# Side-chain substitutions at a nanobody interface with a putative Se/S carrier domain

A binder at this site has to cover exposed hydrocarbon while accommodating the charged groups around it. The target, a putative Se/S carrier protein-like domain-containing protein from Coriobacteriales, presents a glutamate-rich helix beside strands bearing leucine, isoleucine and proline. The binder is a 122-residue nanobody, numbered sequentially along its chain rather than by an antibody scheme.

Target: MAGHKRHLQAVVAFDSTYEALECERVCKERSIPGRLIPTPVAIKADCGLAWAMPPEVRSALEKAAAGNFLPSGIYELEL

Starting binder: QVQLVESGGGSVQAGGSLRLSCAASGSGYIILVMGWYRQAPGKQRELVAAIDTDGNTDYADFVKGRFTISRDNAKNTVYLQMNSLKPEDTAVYYCKAIATPYSNRDEVYDYWGQGTQVTVSS

A model of the two together, with the target as the first chain:
């Protein structure tokens, strides 16, 4: 695998842009690691934005989502 | 880099209307999403409305039905039509853009305007 570093990431998909933006807001507010990315082509989602994070913070993300935003799915991908 | 300039804020009485504008400029980026946030003194910034490149819109529950987000693709500008304003809508309104650079299409970046004050008196 010449010249590329790829890391396993948890990628949160959404049904709407509002949900993606709320995920970013809440995670930044609570210092949960992660970032928005363009939704990977491998993920079928209605929203073109996804949230990528280290897999080990998934439980923290799921706690933050309750009452704040609604993931449509969470996938593990090498990015 | 993307620069955002808001305009259209001001003071109105309850029940009045305002139209906010946000013009985006810059090169080397594709803007994926534009939206409006607001922040009242002592409160956290909250999402108001967003619009994507396909024209899909989303609204916070507290403003649904009173505000309409729209865009003019030719001007790279988004608008927030605010009707039936209430004193609770008093805040600084910020435009946000999420953009991806041509040089690294695997990432997106947030850009913020300077904010425009909206004041609604009873």
């Amino acid at each position: 695998m010449a010249g590329h570093k790829r890391h396993l990431q948890a990628v949160v998909a959404f049904d709407s842009t509002y949900e993606a933006l709320e995920c970013e807001r809440v995670c930044k507010e609570r210092s949960i690691p992660g970032r928005l990315i363009p939704t990977p082509v491998a993920i079928k989602a209605d929203c073109g934005l996804a949230w990528a994070m280290p897999p080990e913070v998934r439980s923290a993300l799921e706690k933050a989502a309750a009452g704040n935003f609604l993931p449509s799915g969470i996938y593990e991908l090498e990015l | 880099q993307v620069q955002l300039v808001e305009s259209g804020g001001g003071s109105v009485q309850a029940g009045g209307s305002l139209r906010l504008s946000c013009a985006a400029s810059g090169s080397g980026y594709i803007i994926l999403v534009m939206g409006w946030y607001r922040q009242a003194p002592g409160k956290q910034r909250e999402l108001v409305a967003a619009i994507d490149t396909d024209g899909n819109t989303d609204y916070a529950d507290f403003v649904k039905g009173r505000f309409t987000i729209s865009r003019d693709n030719a001007k790279n500008t988004v608008y927030l039509q605010m009707n039936s304003l209430k004193p609770e809508d008093t805040a600084v309104y910020y435009c946000k853009a999420i953009a991806t650079p041509y040089s690294n299409r695997d990432e997106v970046y947030d850009y913020w305007g300077q904010g425009t004050q909206v004041t609604v008196s009873s």

All structures and binding outcomes here are computed, not measured. Each candidate is made from, and compared with, the best design so far, called the incumbent. Substitutions are always in the binder.

## CDR1 and CDR3 beside the target's strands

The short version for L32K is that much worse binding is predicted. In CDR1, L32 only grazes the target's L49, and with lysine the complex cannot be modelled reliably. A charge is plausibly unwelcome beside this nonpolar surface.

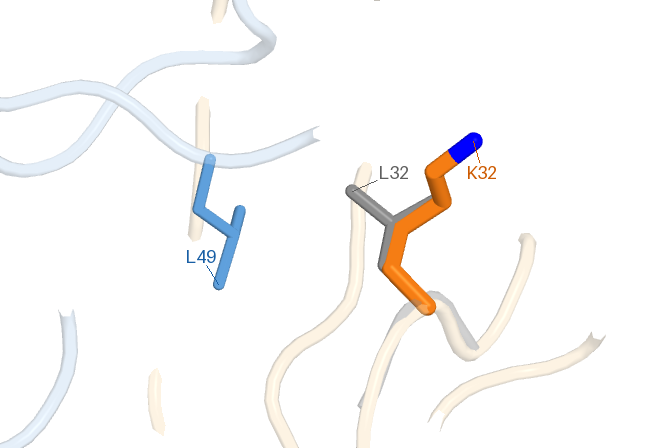
L32K beside the target's L49, with the variant overlaid on the earlier pose (old side chain gray, new one orange, target residues blue). Here and below, any dashes link polar atoms that lie close in one sampled model; the text counts only contacts that most of the models share.

Relative to the incumbent, D106S is predicted to make a far poorer binder. D106, in CDR3, lies at the fringe of the target's I37 and P38, yet the serine variant has no dependable placement. Such faint contacts do not explain the loss.

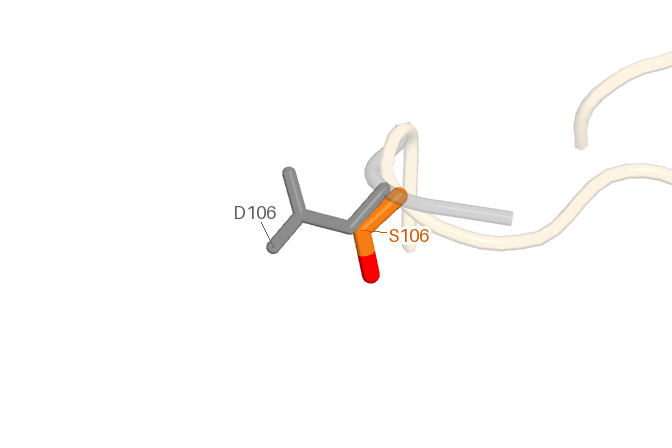
D106S overlaid on the earlier pose, with no target residue near enough to draw.

After Y59S and V108T together, predicted affinity is higher. Position 59, in CDR2, only brushes the target's Y18 with either residue. In CDR3, T108 keeps valine's packing against the target's L36, I37 and P38 and adds a hydrogen bond to the L36 backbone. Threonine offers a hydroxyl within a valine-like shape, which may suit a strand edge, although neither substitution is isolated. Both enter the incumbent.

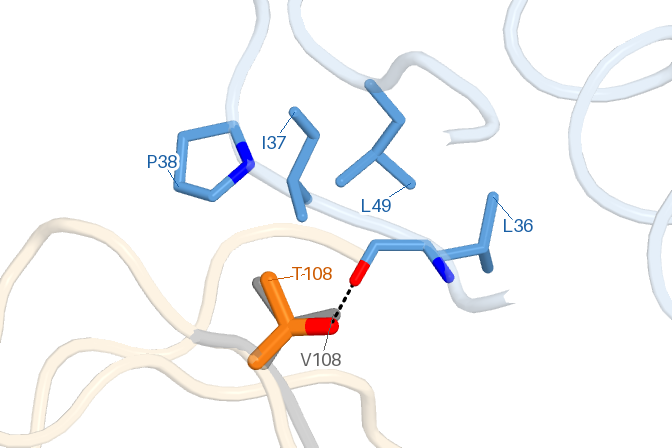
V108T with the target's L36, I37, P38 and L49.

## CDR2 at the start of the target's helix

Once D58E and D106F are introduced, binding is expected to decrease. E58 keeps aspartate's packing on the target's Y18 and hydrogen-bonds to S16, while F106 remains peripheral. The binder's L32 and T100 gain contact with the target's P38, but its A60 leaves Y18 and its I98 leaves L21. Those losses along the helix may outweigh the gains.

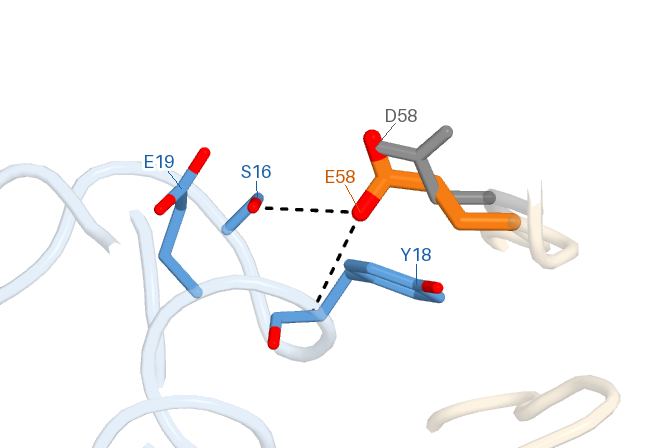
D58E with the target's S16, Y18 and E19.

The short version for D58N is likely worse binding in the model. The binder docks differently, with N58 hydrogen-bonded to the backbone of the target's P55, where D58 rested against Y18. Since the amide is nearly the same size, the carboxylate may help set the original orientation.

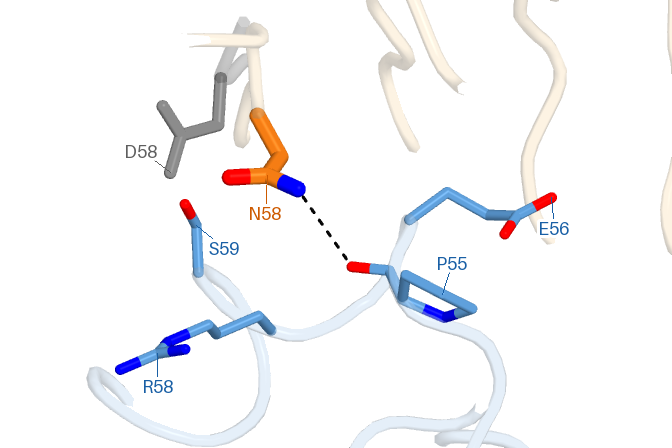
D58N with the target's P55, E56, R58 and S59, the old binder overlaid on the new pose.

## CDR1 and CDR3 around the target's L49 and P38

Relative to the incumbent, L32V gives a roughly equivalent predicted binder. L32 now rests against the target's L49, and valine does likewise, so a smaller aliphatic group appears sufficient for this contact. Leucine stays.

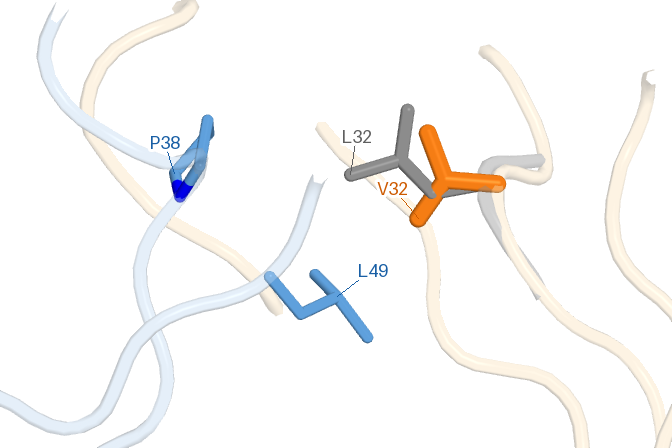
L32V with the target's P38 and L49.

After T108W, predicted affinity is much lower. T108 lies against the target's L36, I37 and P38, bonded to the L36 backbone, whereas tryptophan yields no credible complex. The indole probably needs more room than this strand allows.

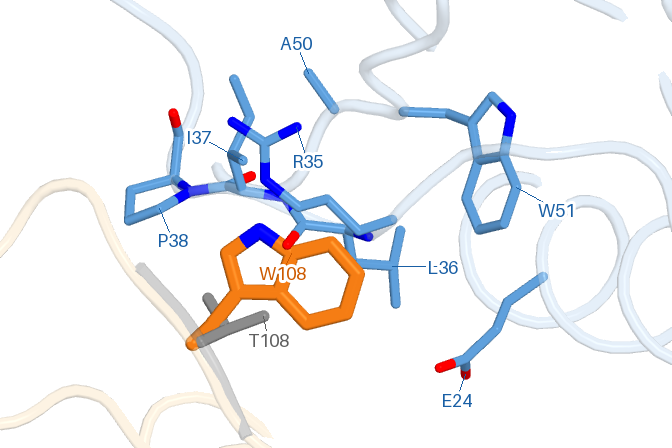
T108W overlaid on the earlier pose, with the target's E24, R35, L36, I37, P38, A50 and W51.

With V33E and T108F, binding is expected to fall sharply, and the docking becomes uncertain. V33, in CDR1, sits against the target's T17, L21 and L49, a largely nonpolar setting for a carboxylate. Phenylalanine adds bulk at 108 and removes the hydroxyl. Either could account for the result.

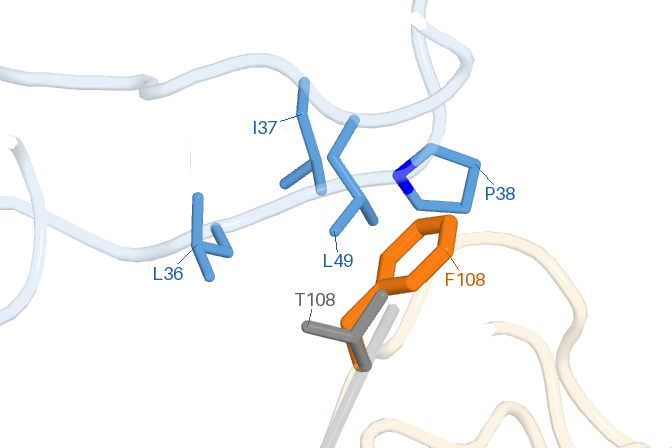
T108F overlaid on the earlier pose, with the target's L36, I37, P38 and L49.

The short version for R105P is that better binding is predicted. Both residues make only marginal contact with the target's P38, so direct interactions do not explain the gain. Proline restricts backbone rotation and might steady CDR3. R105P is carried forward.

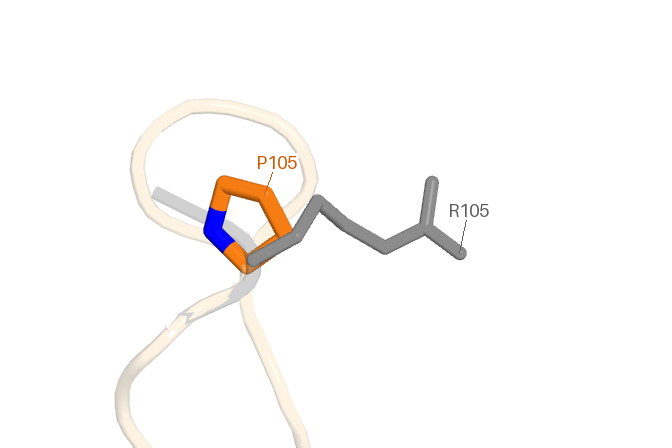
R105P, with no target residue close enough to be shown.

## CDR2 near the target's T17 and Y18

Relative to the incumbent, D52H with D106I makes a much poorer predicted binder, with no reliable placement. D52, in CDR2, skims the target's T17, and D106 skims I37 and P38. Both substitutions remove a carboxylate and add bulk, but these light contacts cannot show which matters.

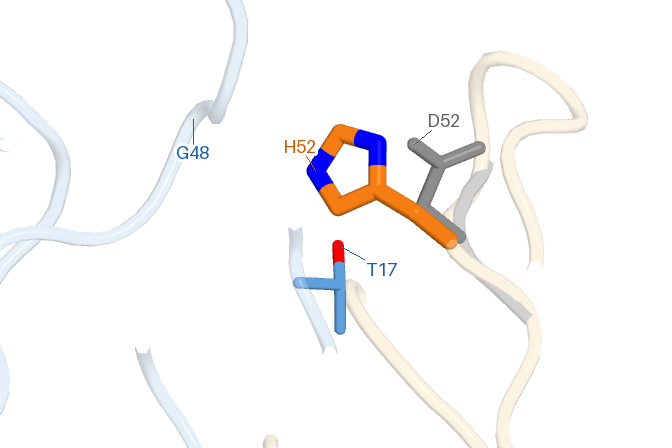
D52H overlaid on the earlier pose, with the target's T17 and G48.

After S59F, modelled affinity is lower. Like serine, phenylalanine hardly reaches the target's Y18, so the ring adds no useful packing. The binder's V33 also loses contact with the target's L21, suggesting an indirect effect.

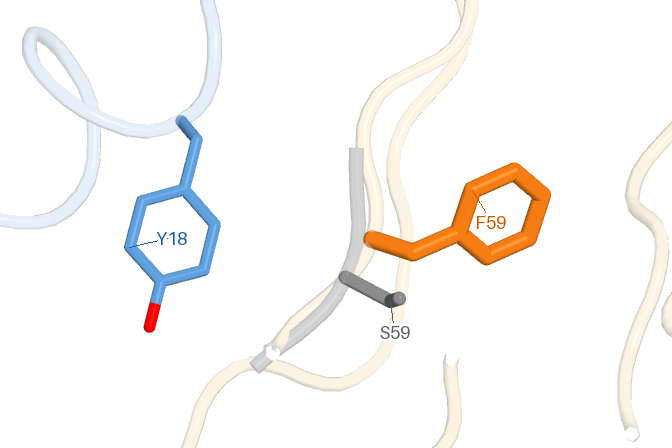
S59F with the target's Y18.

With S59T, binding is expected to decrease. Contact with the target's Y18 stays faint, and the binder's V33 again parts from L21. Threonine retains the hydroxyl, so added bulk may be the drawback it shares with phenylalanine. Serine stays.

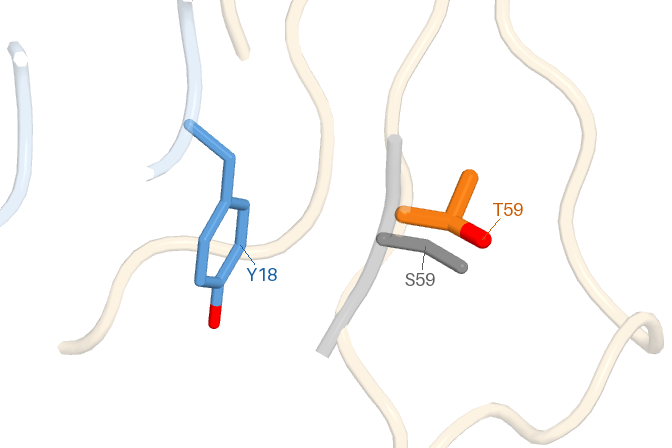
S59T with the target's Y18.

## The nonpolar surface between helix and strands

The short version for I98V is likely better binding, as computed. In CDR3, I98 contacts the target's L21 and L49, whereas V98 contacts L36 and L49. The binder's L32, which has drifted from L49, meets it again. Removing one carbon may let the loops settle more closely on the strands. I98V joins the incumbent.

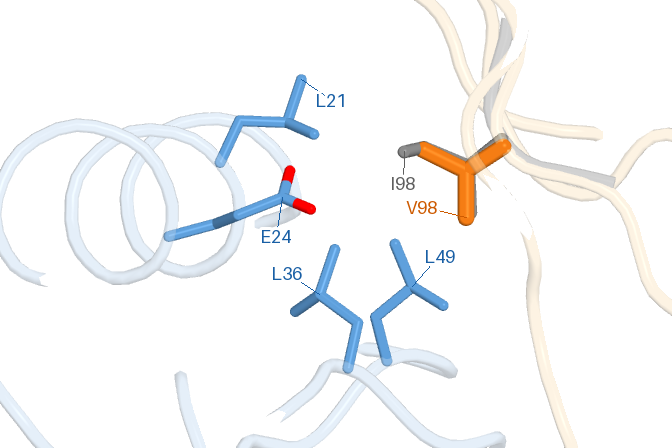
I98V with the target's L21, E24, L36 and L49.

Relative to the incumbent, L32F with T108Q is predicted to make a far poorer binder. Neither L32's packing on the target's L49 nor T108's contacts along L36, I37 and P38 can be followed in the variant, whose placement is uncertain. Glutamine is polar but perhaps too long to stand in for threonine, though this pair alone cannot establish that.

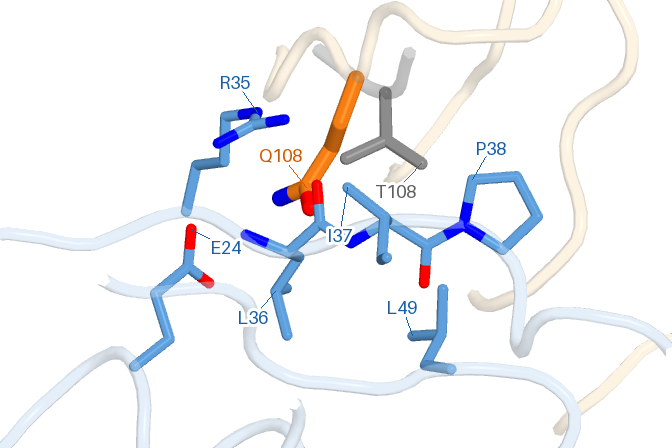
T108Q overlaid on the earlier pose, with the target's E24, R35, L36, I37, P38 and L49.

After L32F and D58E, predicted affinity is higher. Where leucine reaches only the target's L49, F32 spreads across P38, G48 and L49, a surface that plausibly suits a flat ring. E58 preserves the Y18 packing and the S16 hydrogen bond that D58 makes by this stage, although it approaches the like-charged E19. The binder's D52 also settles against the target's T17.

Both substitutions are kept, and neither can be credited alone. Each has appeared in a losing pair, which casts suspicion on their former partners, T108Q and D106F, although the background has changed since D106F.

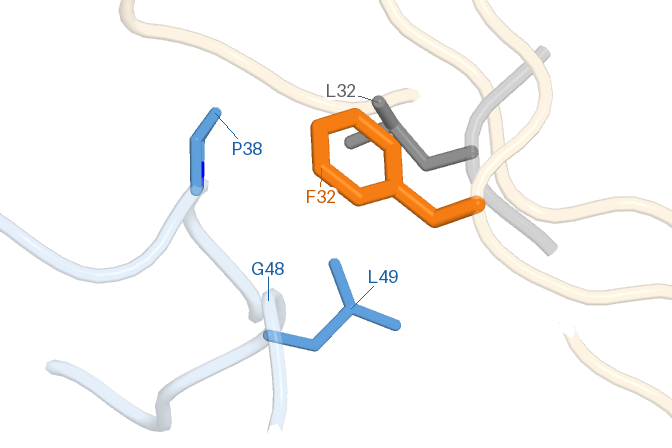
L32F with the target's P38, G48 and L49.

With V33L, binding is expected to drop steeply. V33 fits against the target's T17 and L21, while leucine gives no trustworthy complex. Both are nonpolar, so length or branching is the probable cause.

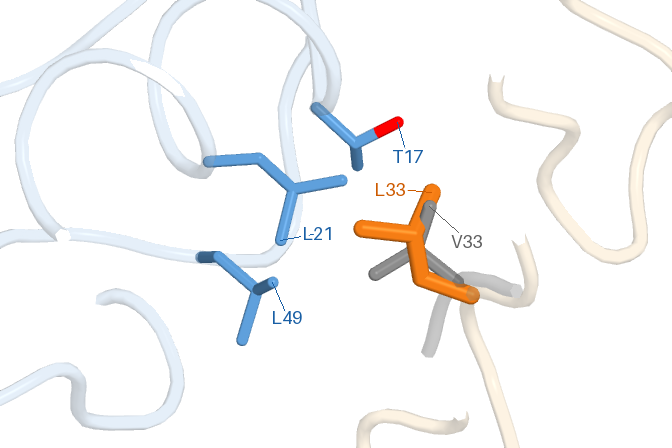
V33L overlaid on the earlier pose, with the target's T17, L21 and L49.

## Around the rim of the site

The short version for F32W with S59Y is much worse predicted binding, without a well-defined docking. Tryptophan may outgrow the patch that F32 covers on the target's P38, G48 and L49. Tyrosine restores the starting residue near the target's Y18, at a position where phenylalanine and threonine both trail serine. The two effects cannot be separated.

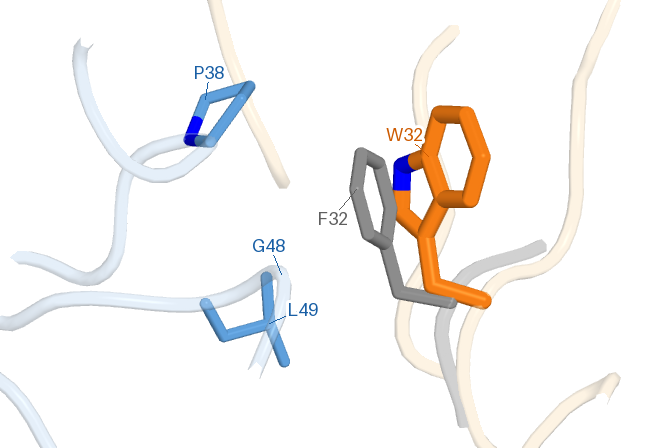
F32W overlaid on the earlier pose, with the target's P38, G48 and L49.

Relative to the incumbent, D52Q makes a far poorer predicted binder. D52 now lies against the target's T17, and the glutamine variant cannot be placed with confidence. Together with the histidine candidate, this suggests a need for a short side chain, a negative charge, or both.

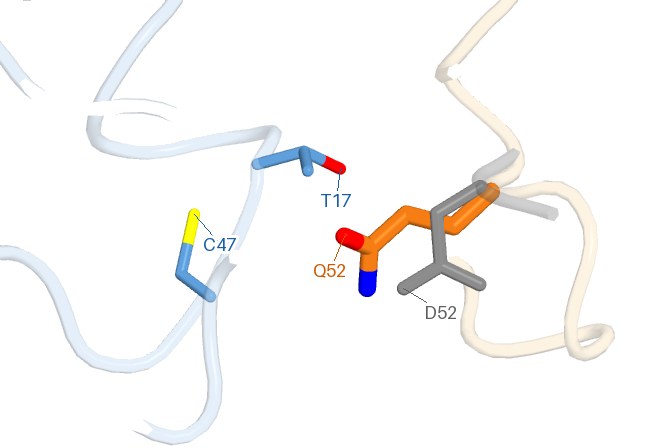
D52Q overlaid on the earlier pose, with the target's T17 and C47.

After S59N and D110P, computed affinity is much lower, and no reliable complex emerges. S59 only grazes the target's Y18, but D110, in CDR3, forms a salt bridge with K28 despite the nearby like-charged E24. Proline removes that carboxylate and constrains the backbone, while asparagine enlarges position 59. Either may contribute.

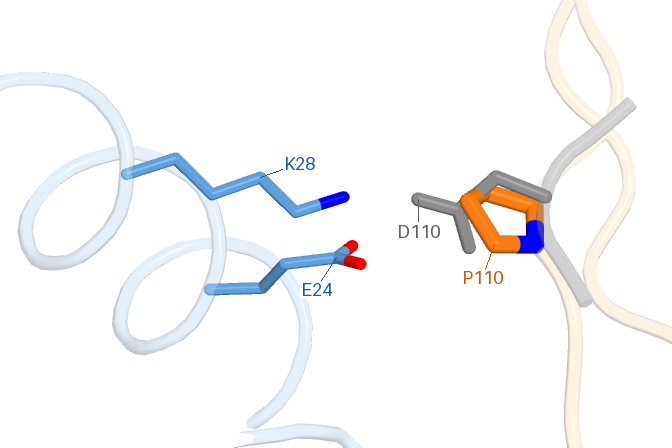
D110P overlaid on the earlier pose, with the target's E24 and K28.

## What the target asks of a binder

The best design overall carries L32F, D58E, Y59S, I98V, R105P and V108T. It is predicted to bind far better than the starting nanobody, and its interface is modelled with confidence.

Best design: QVQLVESGGGSVQAGGSLRLSCAASGSGYIIFVMGWYRQAPGKQRELVAAIDTDGNTESADFVKGRFTISRDNAKNTVYLQMNSLKPEDTAVYYCKAVATPYSNPDETYDYWGQGTQVTVSS

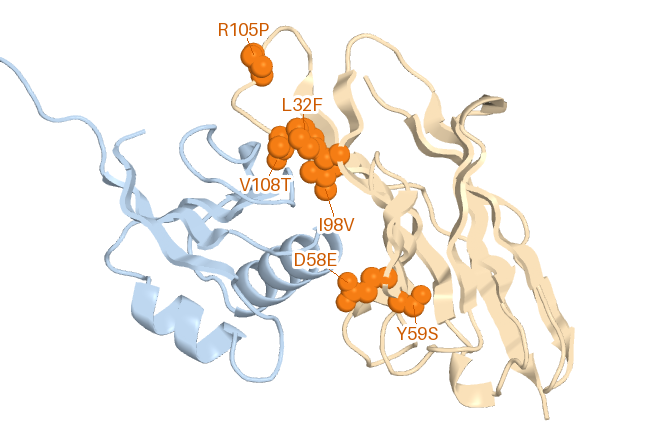
The whole final complex, with the target pale blue, the binder pale orange and side chains that differ from the start as orange spheres.

The predictions favor a closely fitted nonpolar center. The binder's F32 covers the target's P38, G48 and L49, its V33 meets T17 and L21, and its V98 meets L36 and L49. Position 108 appears to need a compact branched residue, with threonine both packing on the target's strand and bonding to the L36 backbone.

Along the helix, the models favor a binder acid at 58, next to the target's S16 and Y18, and aspartate at 52, against T17. Framework residues, never varied here, also take part: L47 lies against the target's Y18, L21 and E22, A60 makes a backbone hydrogen bond to Y18, and Q44 touches E29. The binder's K96, E107 and D110 form salt bridges with the target's E24, R35 and K28, respectively. Serine at 59, proline at 105 and aspartate at 106 are preferred despite little direct contact.

The predictions argue against lysine at 32, larger side chains at 33, 52, 59 or 108, and removal of the acids at 52, 58 or 106.